# Tracing side-chain changes in an antibody against a YdhG-like protein

The target was a YdhG-like domain-containing protein from Actinomycetes.

Target sequence (residues named without a prefix): MGDVDKILEKGGALTRQVHELLLELFPDAVLTADDENIGYGTTTGYKGLKFTVAPFSGYVRLGIAGGAALDDPANLMQGTGKVHRHLKVRSAGQLADPALRDLLAAALE

Starting antibody Fv (heavy chain H: and light chain L:, each numbered sequentially): VH: QVQLQQWGAGLLKPSETLSLTCAVYGGSFEGYEWSWIRQPPGKGLEWIGEIDQSGSTNYNPSLKSRVTMSVDTSKNQFSLKVSSVTAADTAVYFCARFDLIEDRMDVWGKGTTVTVSS VL: QSVLTQPPSASGTPGQRVSISCSGSSSLGGLPGVWWYQQLPGTAPKLLIFSFDDRPSGVPDRFSGSKSGTSASLAISGLRSEDEADYYCAALDTSIGARVFGTGTKVTVL

All structures and binding outcomes here were computed predictions, not measurements.

## Candidate 1: L:R55K

Under L:R55K, the predicted interface became neither stronger nor weaker. The change kept a positive charge in CDR-L2, and neither version could be placed reliably on the target, so there were no contacts to compare. The starting design remained the template.

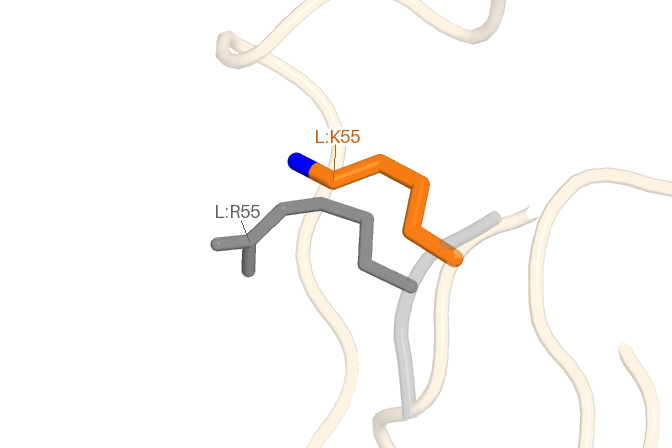
L:R55K, with the old side chain gray and the new one orange; target residues are blue in close-ups, but none lies near enough here. Here and below, any dashes link polar atoms that lie close in one sampled model; the description keeps to bonds found in a majority of the models.

## Candidate 2: H:D103L

The effect of H:D103L was to reduce predicted engagement relative to the template. It replaced a CDR-H3 carboxylate with a hydrophobic side chain of similar size. Polarity may have mattered here, but with both poses uncertain, no contact explained the loss.

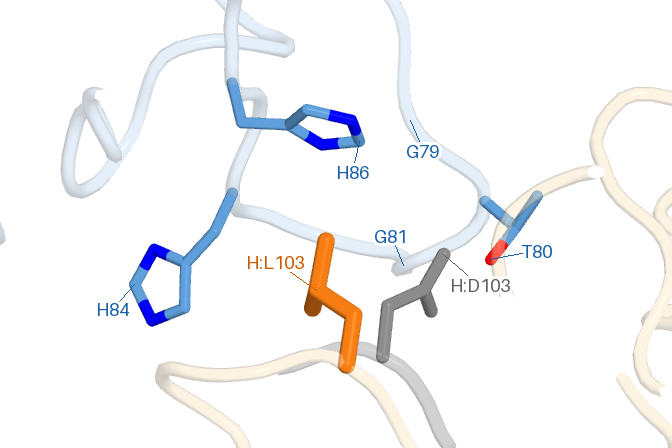
H:D103L beside target Gly79, Thr80, Gly81, His84 and His86.

## Candidate 3: H:N58Q

In terms of modelled binding, H:N58Q was neither a gain nor a loss. Lengthening this CDR-H2 amide by a methylene left the antibody still without a settled position on the target, and the change was not kept.

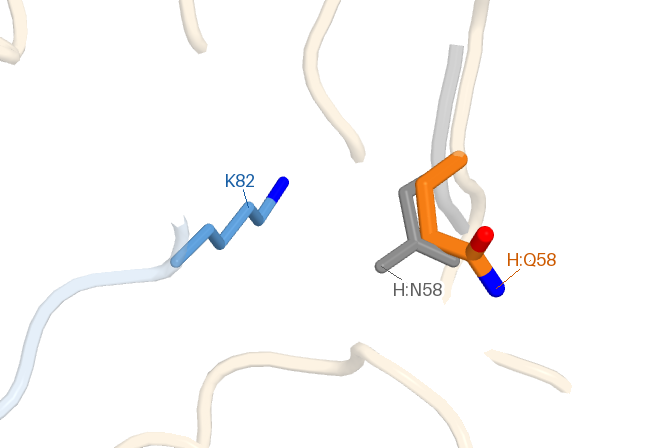
H:N58Q beside target Lys82.

## Candidate 4: H:D103N and L:D54S

With H:D103N and L:D54S, the computed interface became weaker. Each removed a negative charge, in CDR-H3 and CDR-L2 respectively, while leaving a polar group. The docking stayed uncertain and I could not separate their effects. Both were dropped.

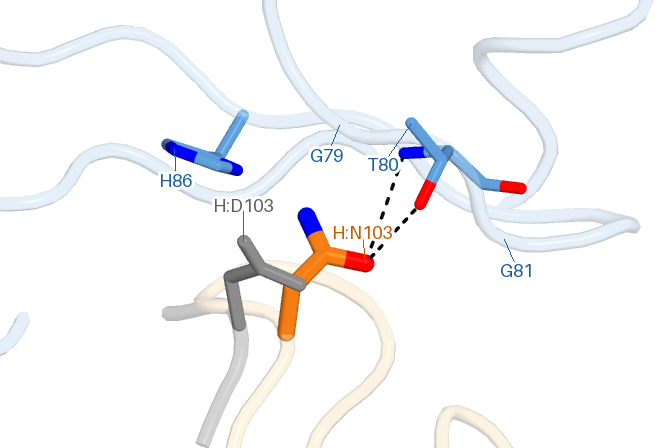
H:D103N near target Gly79, Thr80, Gly81 and His86, with the old binder laid onto the new pose.

## Candidate 5: H:E102R

H:E102R greatly improved predicted engagement, and this candidate became the template. With glutamate at this CDR-H3 position there had been no dependable pose; now H:Arg102 formed salt bridges with target Asp34 and Glu36. My reading was that reversing the charge turned repulsion from that acidic loop into an attraction that anchored the antibody.

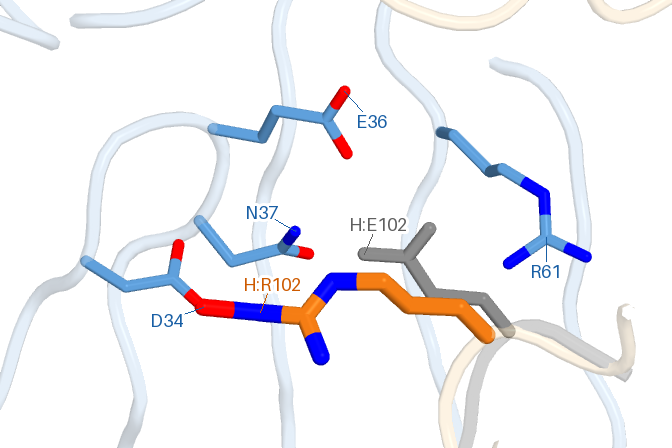
H:E102R with target Asp34, Glu36, Asn37 and Arg61.

## Candidate 6: H:D103Y

For predicted binding, H:D103Y was a large step backward from the new template. H:Asp103 had only grazed target Arg61 and the Gly79–Thr80–Gly81 loop, yet with tyrosine the defined pose was lost. Perhaps the ring was too bulky, or the negative charge mattered more than those light contacts implied.

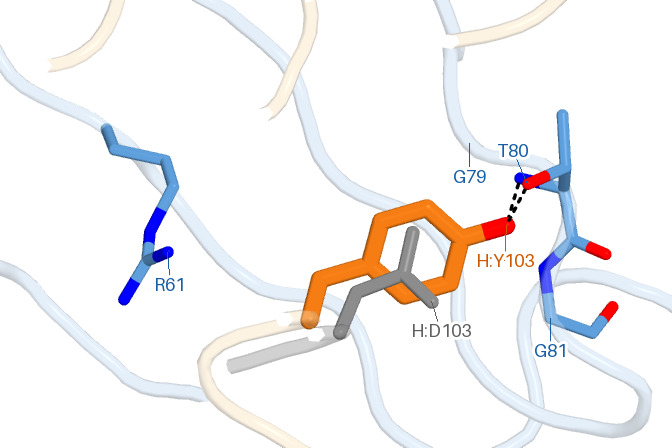
H:D103Y beside target Arg61, Gly79, Thr80 and Gly81.

## Candidate 7: H:G31E and H:D103A

Under H:G31E and H:D103A, the modelled interface became far weaker. H:Gly31 in CDR-H1 had brushed target Tyr46, and H:Asp103 the Thr80 loop; afterwards no reliable pose remained. Losing the aspartate again was a plausible cause, but the new glutamate could also have contributed. Neither was kept.

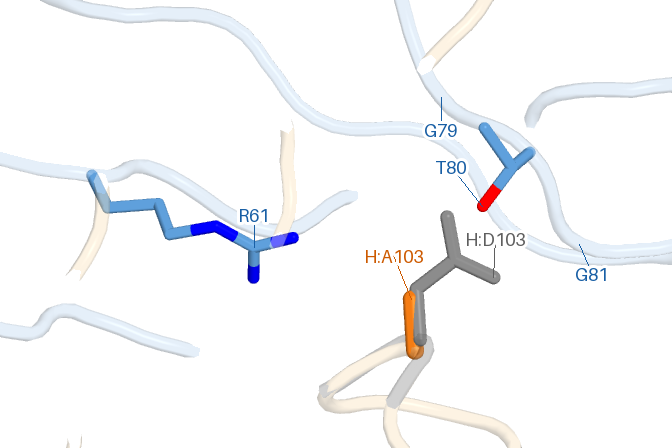
H:D103A beside target Arg61, Gly79, Thr80 and Gly81.

## Candidate 8: H:I101N

H:I101N sharply reduced computed engagement, and the template stood. H:Ile101 in CDR-H3 had rested against target Tyr46 and Leu49, whereas the asparagine version could not be placed with confidence. An amide is costly to strip of water and probably made a poor partner for that hydrophobic patch.

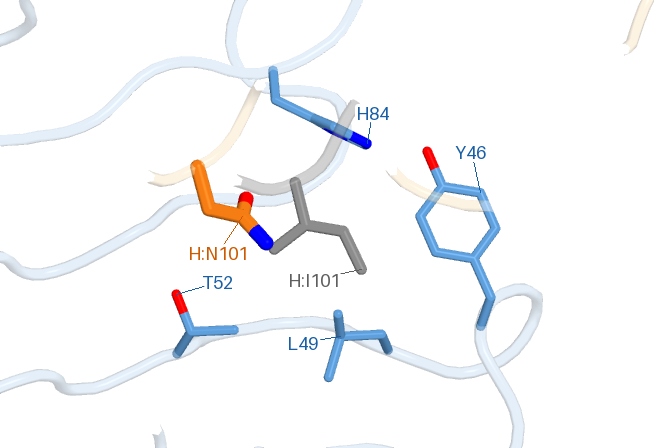
H:I101N with target Tyr46, Leu49, Thr52 and His84.

## Candidate 9: H:G31F

In terms of expected binding, H:G31F was a step backward. Where glycine had scarcely reached target Tyr46, phenylalanine lay against both Gly45 and Tyr46. Elsewhere, however, L:Ser57 lost its backbone hydrogen bond and packing with target Glu36. I suspected that making room for the ring had shifted the antibody.

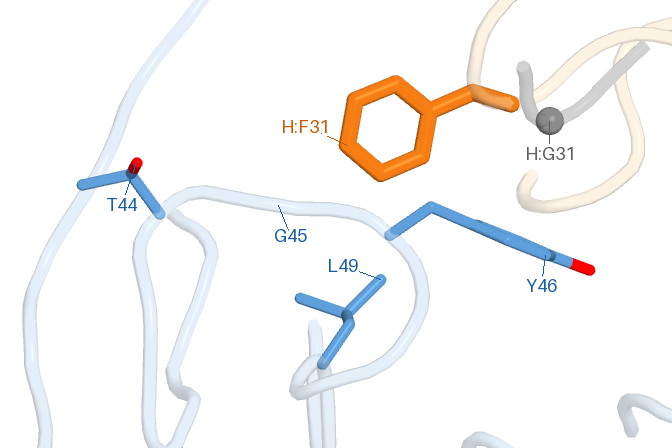
H:G31F with target Thr44, Gly45, Tyr46 and Leu49.

## Candidate 10: L:S51P

With L:S51P, the predicted interface became weaker. L:Ser51 in CDR-L2 had hydrogen-bonded to target Arg61, while proline made only glancing contact with Thr80 and Lys88. The missing hydroxyl was the simplest explanation, although proline may also have constrained the loop. Serine stayed.

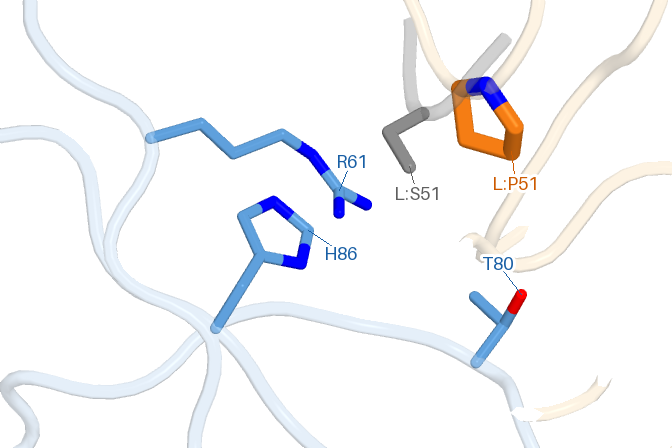
L:S51P near target Arg61, Thr80 and His86.

## Candidate 11: H:I101E and H:R102N

The joint effect of H:I101E and H:R102N was a steep fall in modelled engagement. The template had used these residues to cover target Tyr46 and Leu49 and to pair with Asp34 and Glu36; this candidate had no trustworthy pose. Putting charge on a hydrophobic patch and removing an acidic loop's partner both looked damaging, though their shares were unknown.

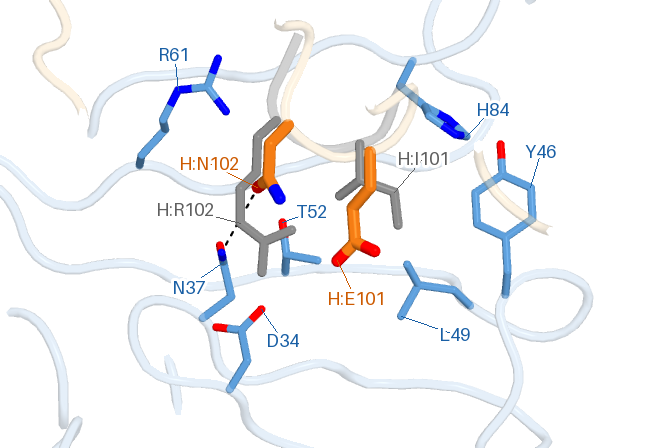
H:I101E and H:R102N with target residues including Asp34, Tyr46, Leu49 and Arg61.

## Candidate 12: H:G31Y

For computed binding, H:G31Y was a loss relative to the template. Unlike the lightly touching glycine, tyrosine packed against target Tyr46 and hydrogen-bonded to the backbone of Thr44 and Tyr46. Target Thr80 also gained hydrogen bonds with H:Asp103 and packing with L:Trp35. These added contacts did not explain the result, but as with phenylalanine, a ring here fared worse than glycine.

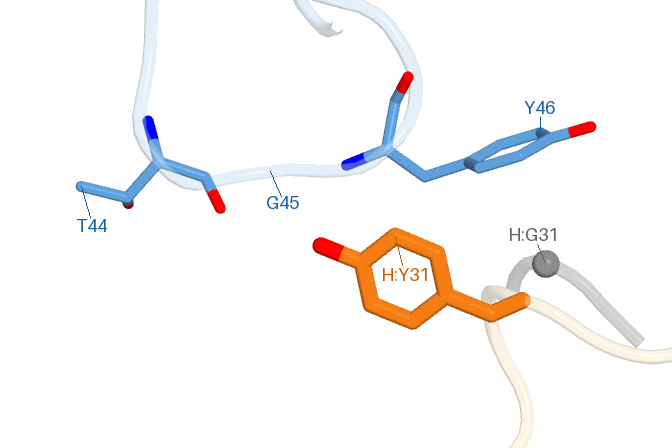
H:G31Y with target Thr44, Gly45 and Tyr46.

## Candidate 13: L:D53E and L:G97D

Under L:D53E and L:G97D, the predicted interface became far stronger, and both joined H:E102R in the template. In CDR-L2, L:Glu53 kept the aspartate's salt bridges to target Lys88 and Arg90 and added packing against Tyr59. In CDR-L3, where glycine had made no consistent contact, L:Asp97 paired with target Lys82.

Meanwhile H:Glu50 lost its own bridge to Lys82, and H:Asp103 gained a hydrogen bond to Thr80. Longer reach at L:53 or a better-placed partner for Lys82 could have helped, but neither change was tested alone.

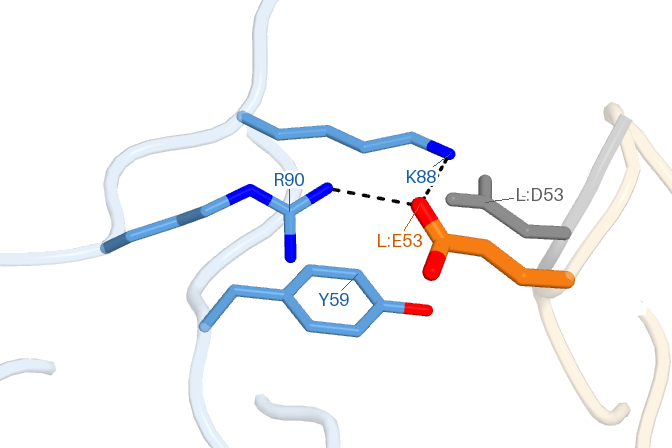
L:D53E with target Tyr59, Lys88 and Arg90.

## Candidate 14: H:E30Y and H:G31M

Together, H:E30Y and H:G31M greatly reduced expected engagement. H:Glu30 had packed against target Tyr46; tyrosine only skimmed it, and H:Met31 took over the packing. L:Ser57 traded packing against Glu36 for a hydrogen bond, and H:Asp103 settled against Gly79. These modest exchanges hardly accounted for so large a loss, though extra bulk in CDR-H1 may have been unwelcome. Both changes were discarded.

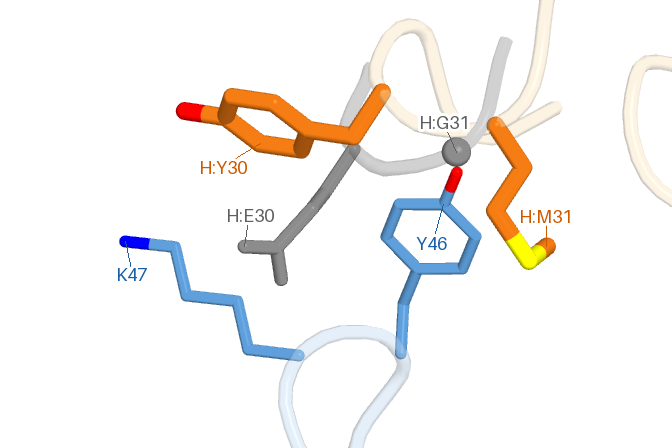
H:E30Y and H:G31M beside target Tyr46 and Lys47.

## Candidate 15: L:F50R

In terms of predicted binding, L:F50R was a major step backward. This framework phenylalanine had lain against target Arg61. Arginine kept that contact and bridged to Glu36, but brought two positive charges close together.

H:Arg102 lost its backbone hydrogen bond to Arg61, and L:Ser57 its backbone hydrogen bond and packing with Glu36, although H:Glu50 regained Lys82. Repulsion and disturbed neighbours apparently outweighed the added salt bridges.

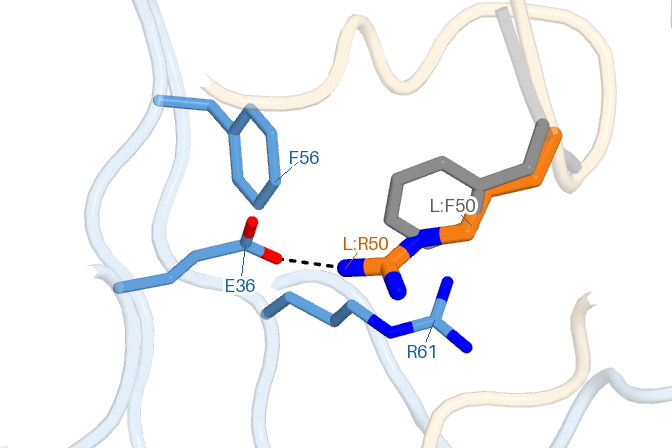
L:F50R with target Glu36, Phe56 and Arg61.

## Candidate 16: L:D54E and L:R55Y

With L:D54E and L:R55Y, the modelled interface became much weaker. L:Glu54 retained the aspartate's salt bridges to target Arg61 and Lys88 and its contacts with Tyr59, but packed against Lys88 in place of Phe56. Either residue at L:55 only brushed Phe56.

Target Arg61 lost its hydrogen bonds with L:Ser51 and the H:Arg102 backbone, along with its packing against L:Phe50. New contacts from H:Glu50 to Lys82 and H:Arg102 to Glu36 did not compensate. The longer acid may have unsettled Arg61, but I could not exclude the tyrosine. The template was retained.

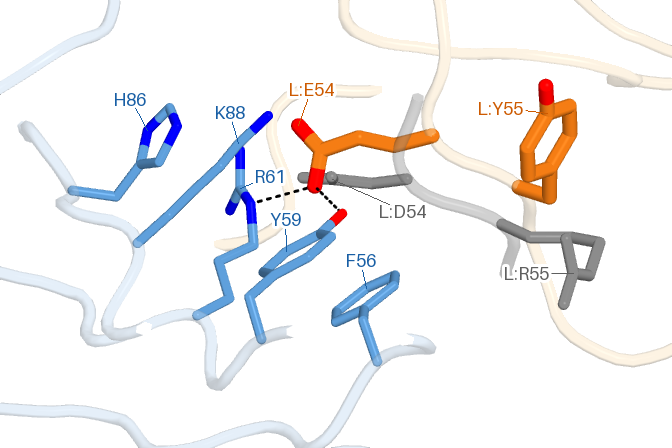
L:D54E and L:R55Y with target Phe56, Tyr59, Arg61, His86 and Lys88.

## Candidate 17: L:T94P

L:T94P improved computed engagement and was carried into the template. Neither threonine nor proline at this CDR-L3 position touched the target consistently, so contacts offered no explanation. Proline might have stiffened the loop bearing L:Asp97 in a useful shape, but that was conjecture.

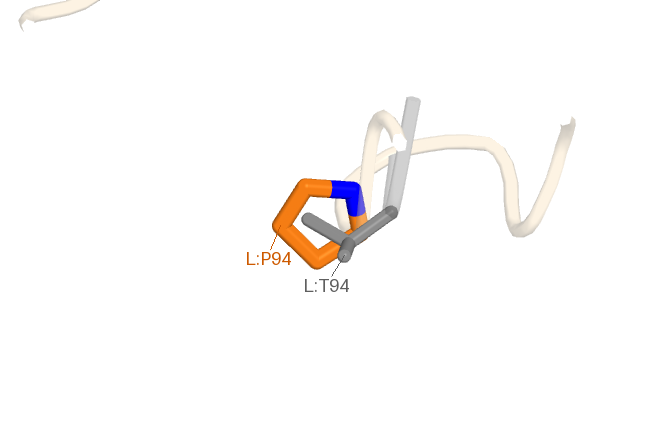
L:T94P, with no target residue near enough to be drawn.

## Candidate 18: L:F50W

For expected binding, L:F50W was a step down from the template. Tryptophan kept the packing against target Arg61 and also reached Phe56, but L:Ser51 exchanged its hydrogen bond to Arg61 for one to Lys88. The larger ring seemed to gain surface at the expense of the arrangement around Arg61, and phenylalanine stayed.

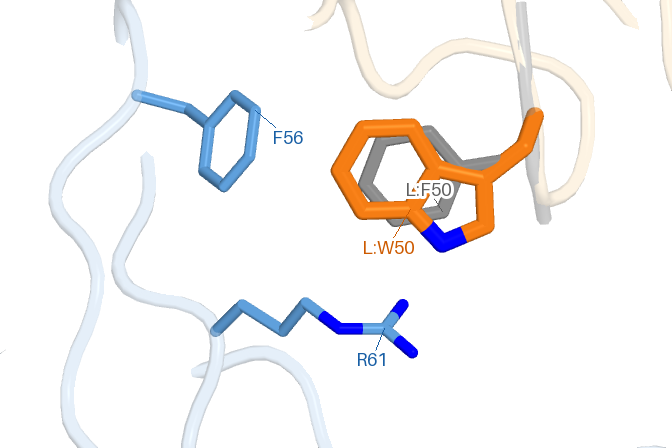
L:F50W with target Phe56 and Arg61.

## The final design and what the target favored

The best design was candidate 17, carrying H:E102R, L:D53E, L:G97D and L:T94P. It had a confidently modelled interface and was predicted to bind far better than the starting antibody.

Final sequence: VH: QVQLQQWGAGLLKPSETLSLTCAVYGGSFEGYEWSWIRQPPGKGLEWIGEIDQSGSTNYNPSLKSRVTMSVDTSKNQFSLKVSSVTAADTAVYFCARFDLIRDRMDVWGKGTTVTVSS VL: QSVLTQPPSASGTPGQRVSISCSGSSSLGGLPGVWWYQQLPGTAPKLLIFSFEDRPSGVPDRFSGSKSGTSASLAISGLRSEDEADYYCAALDPSIDARVFGTGTKVTVL

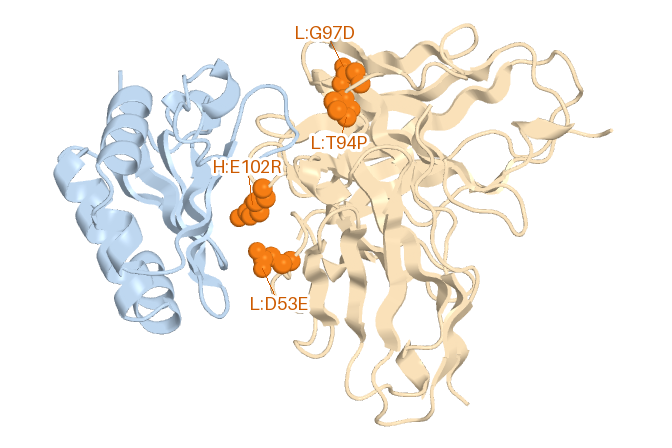
The final complex, with the target pale blue, the binder pale orange and the side chains that differ from the start as orange spheres.

In CDR-H3, the predictions favored a hydrophobic residue, a base and a small acid in succession. H:Ile101 covered target Tyr46, Leu49 and His84; H:Arg102 paired with Asp34 and Glu36; and H:Asp103 hydrogen-bonded to Thr80. H:Arg104 also bridged to Glu36, while H:Glu30 in CDR-H1 rested against Tyr46.

On the light chain, they favored acids facing the target's basic residues: L:Glu53 at Lys88 and Arg90, L:Asp54 at Arg61 and Lys88, and L:Asp97 at Lys82. Target Arg61 was best served by the neutral ring of L:Phe50 and the hydroxyl of L:Ser51. L:Pro32, L:Trp35 and L:Leu92 packed around Thr80 but were never varied, and proline was preferred at L:94 despite making no steady contact.

The predictions argued against polar residues at H:101, an acid at H:102, replacing H:Asp103, bulky side chains at H:31, and positive charge or extra bulk at L:50. Designs that preserved the contacts around target Glu36 and Arg61 generally fared better than those that traded them for new ones.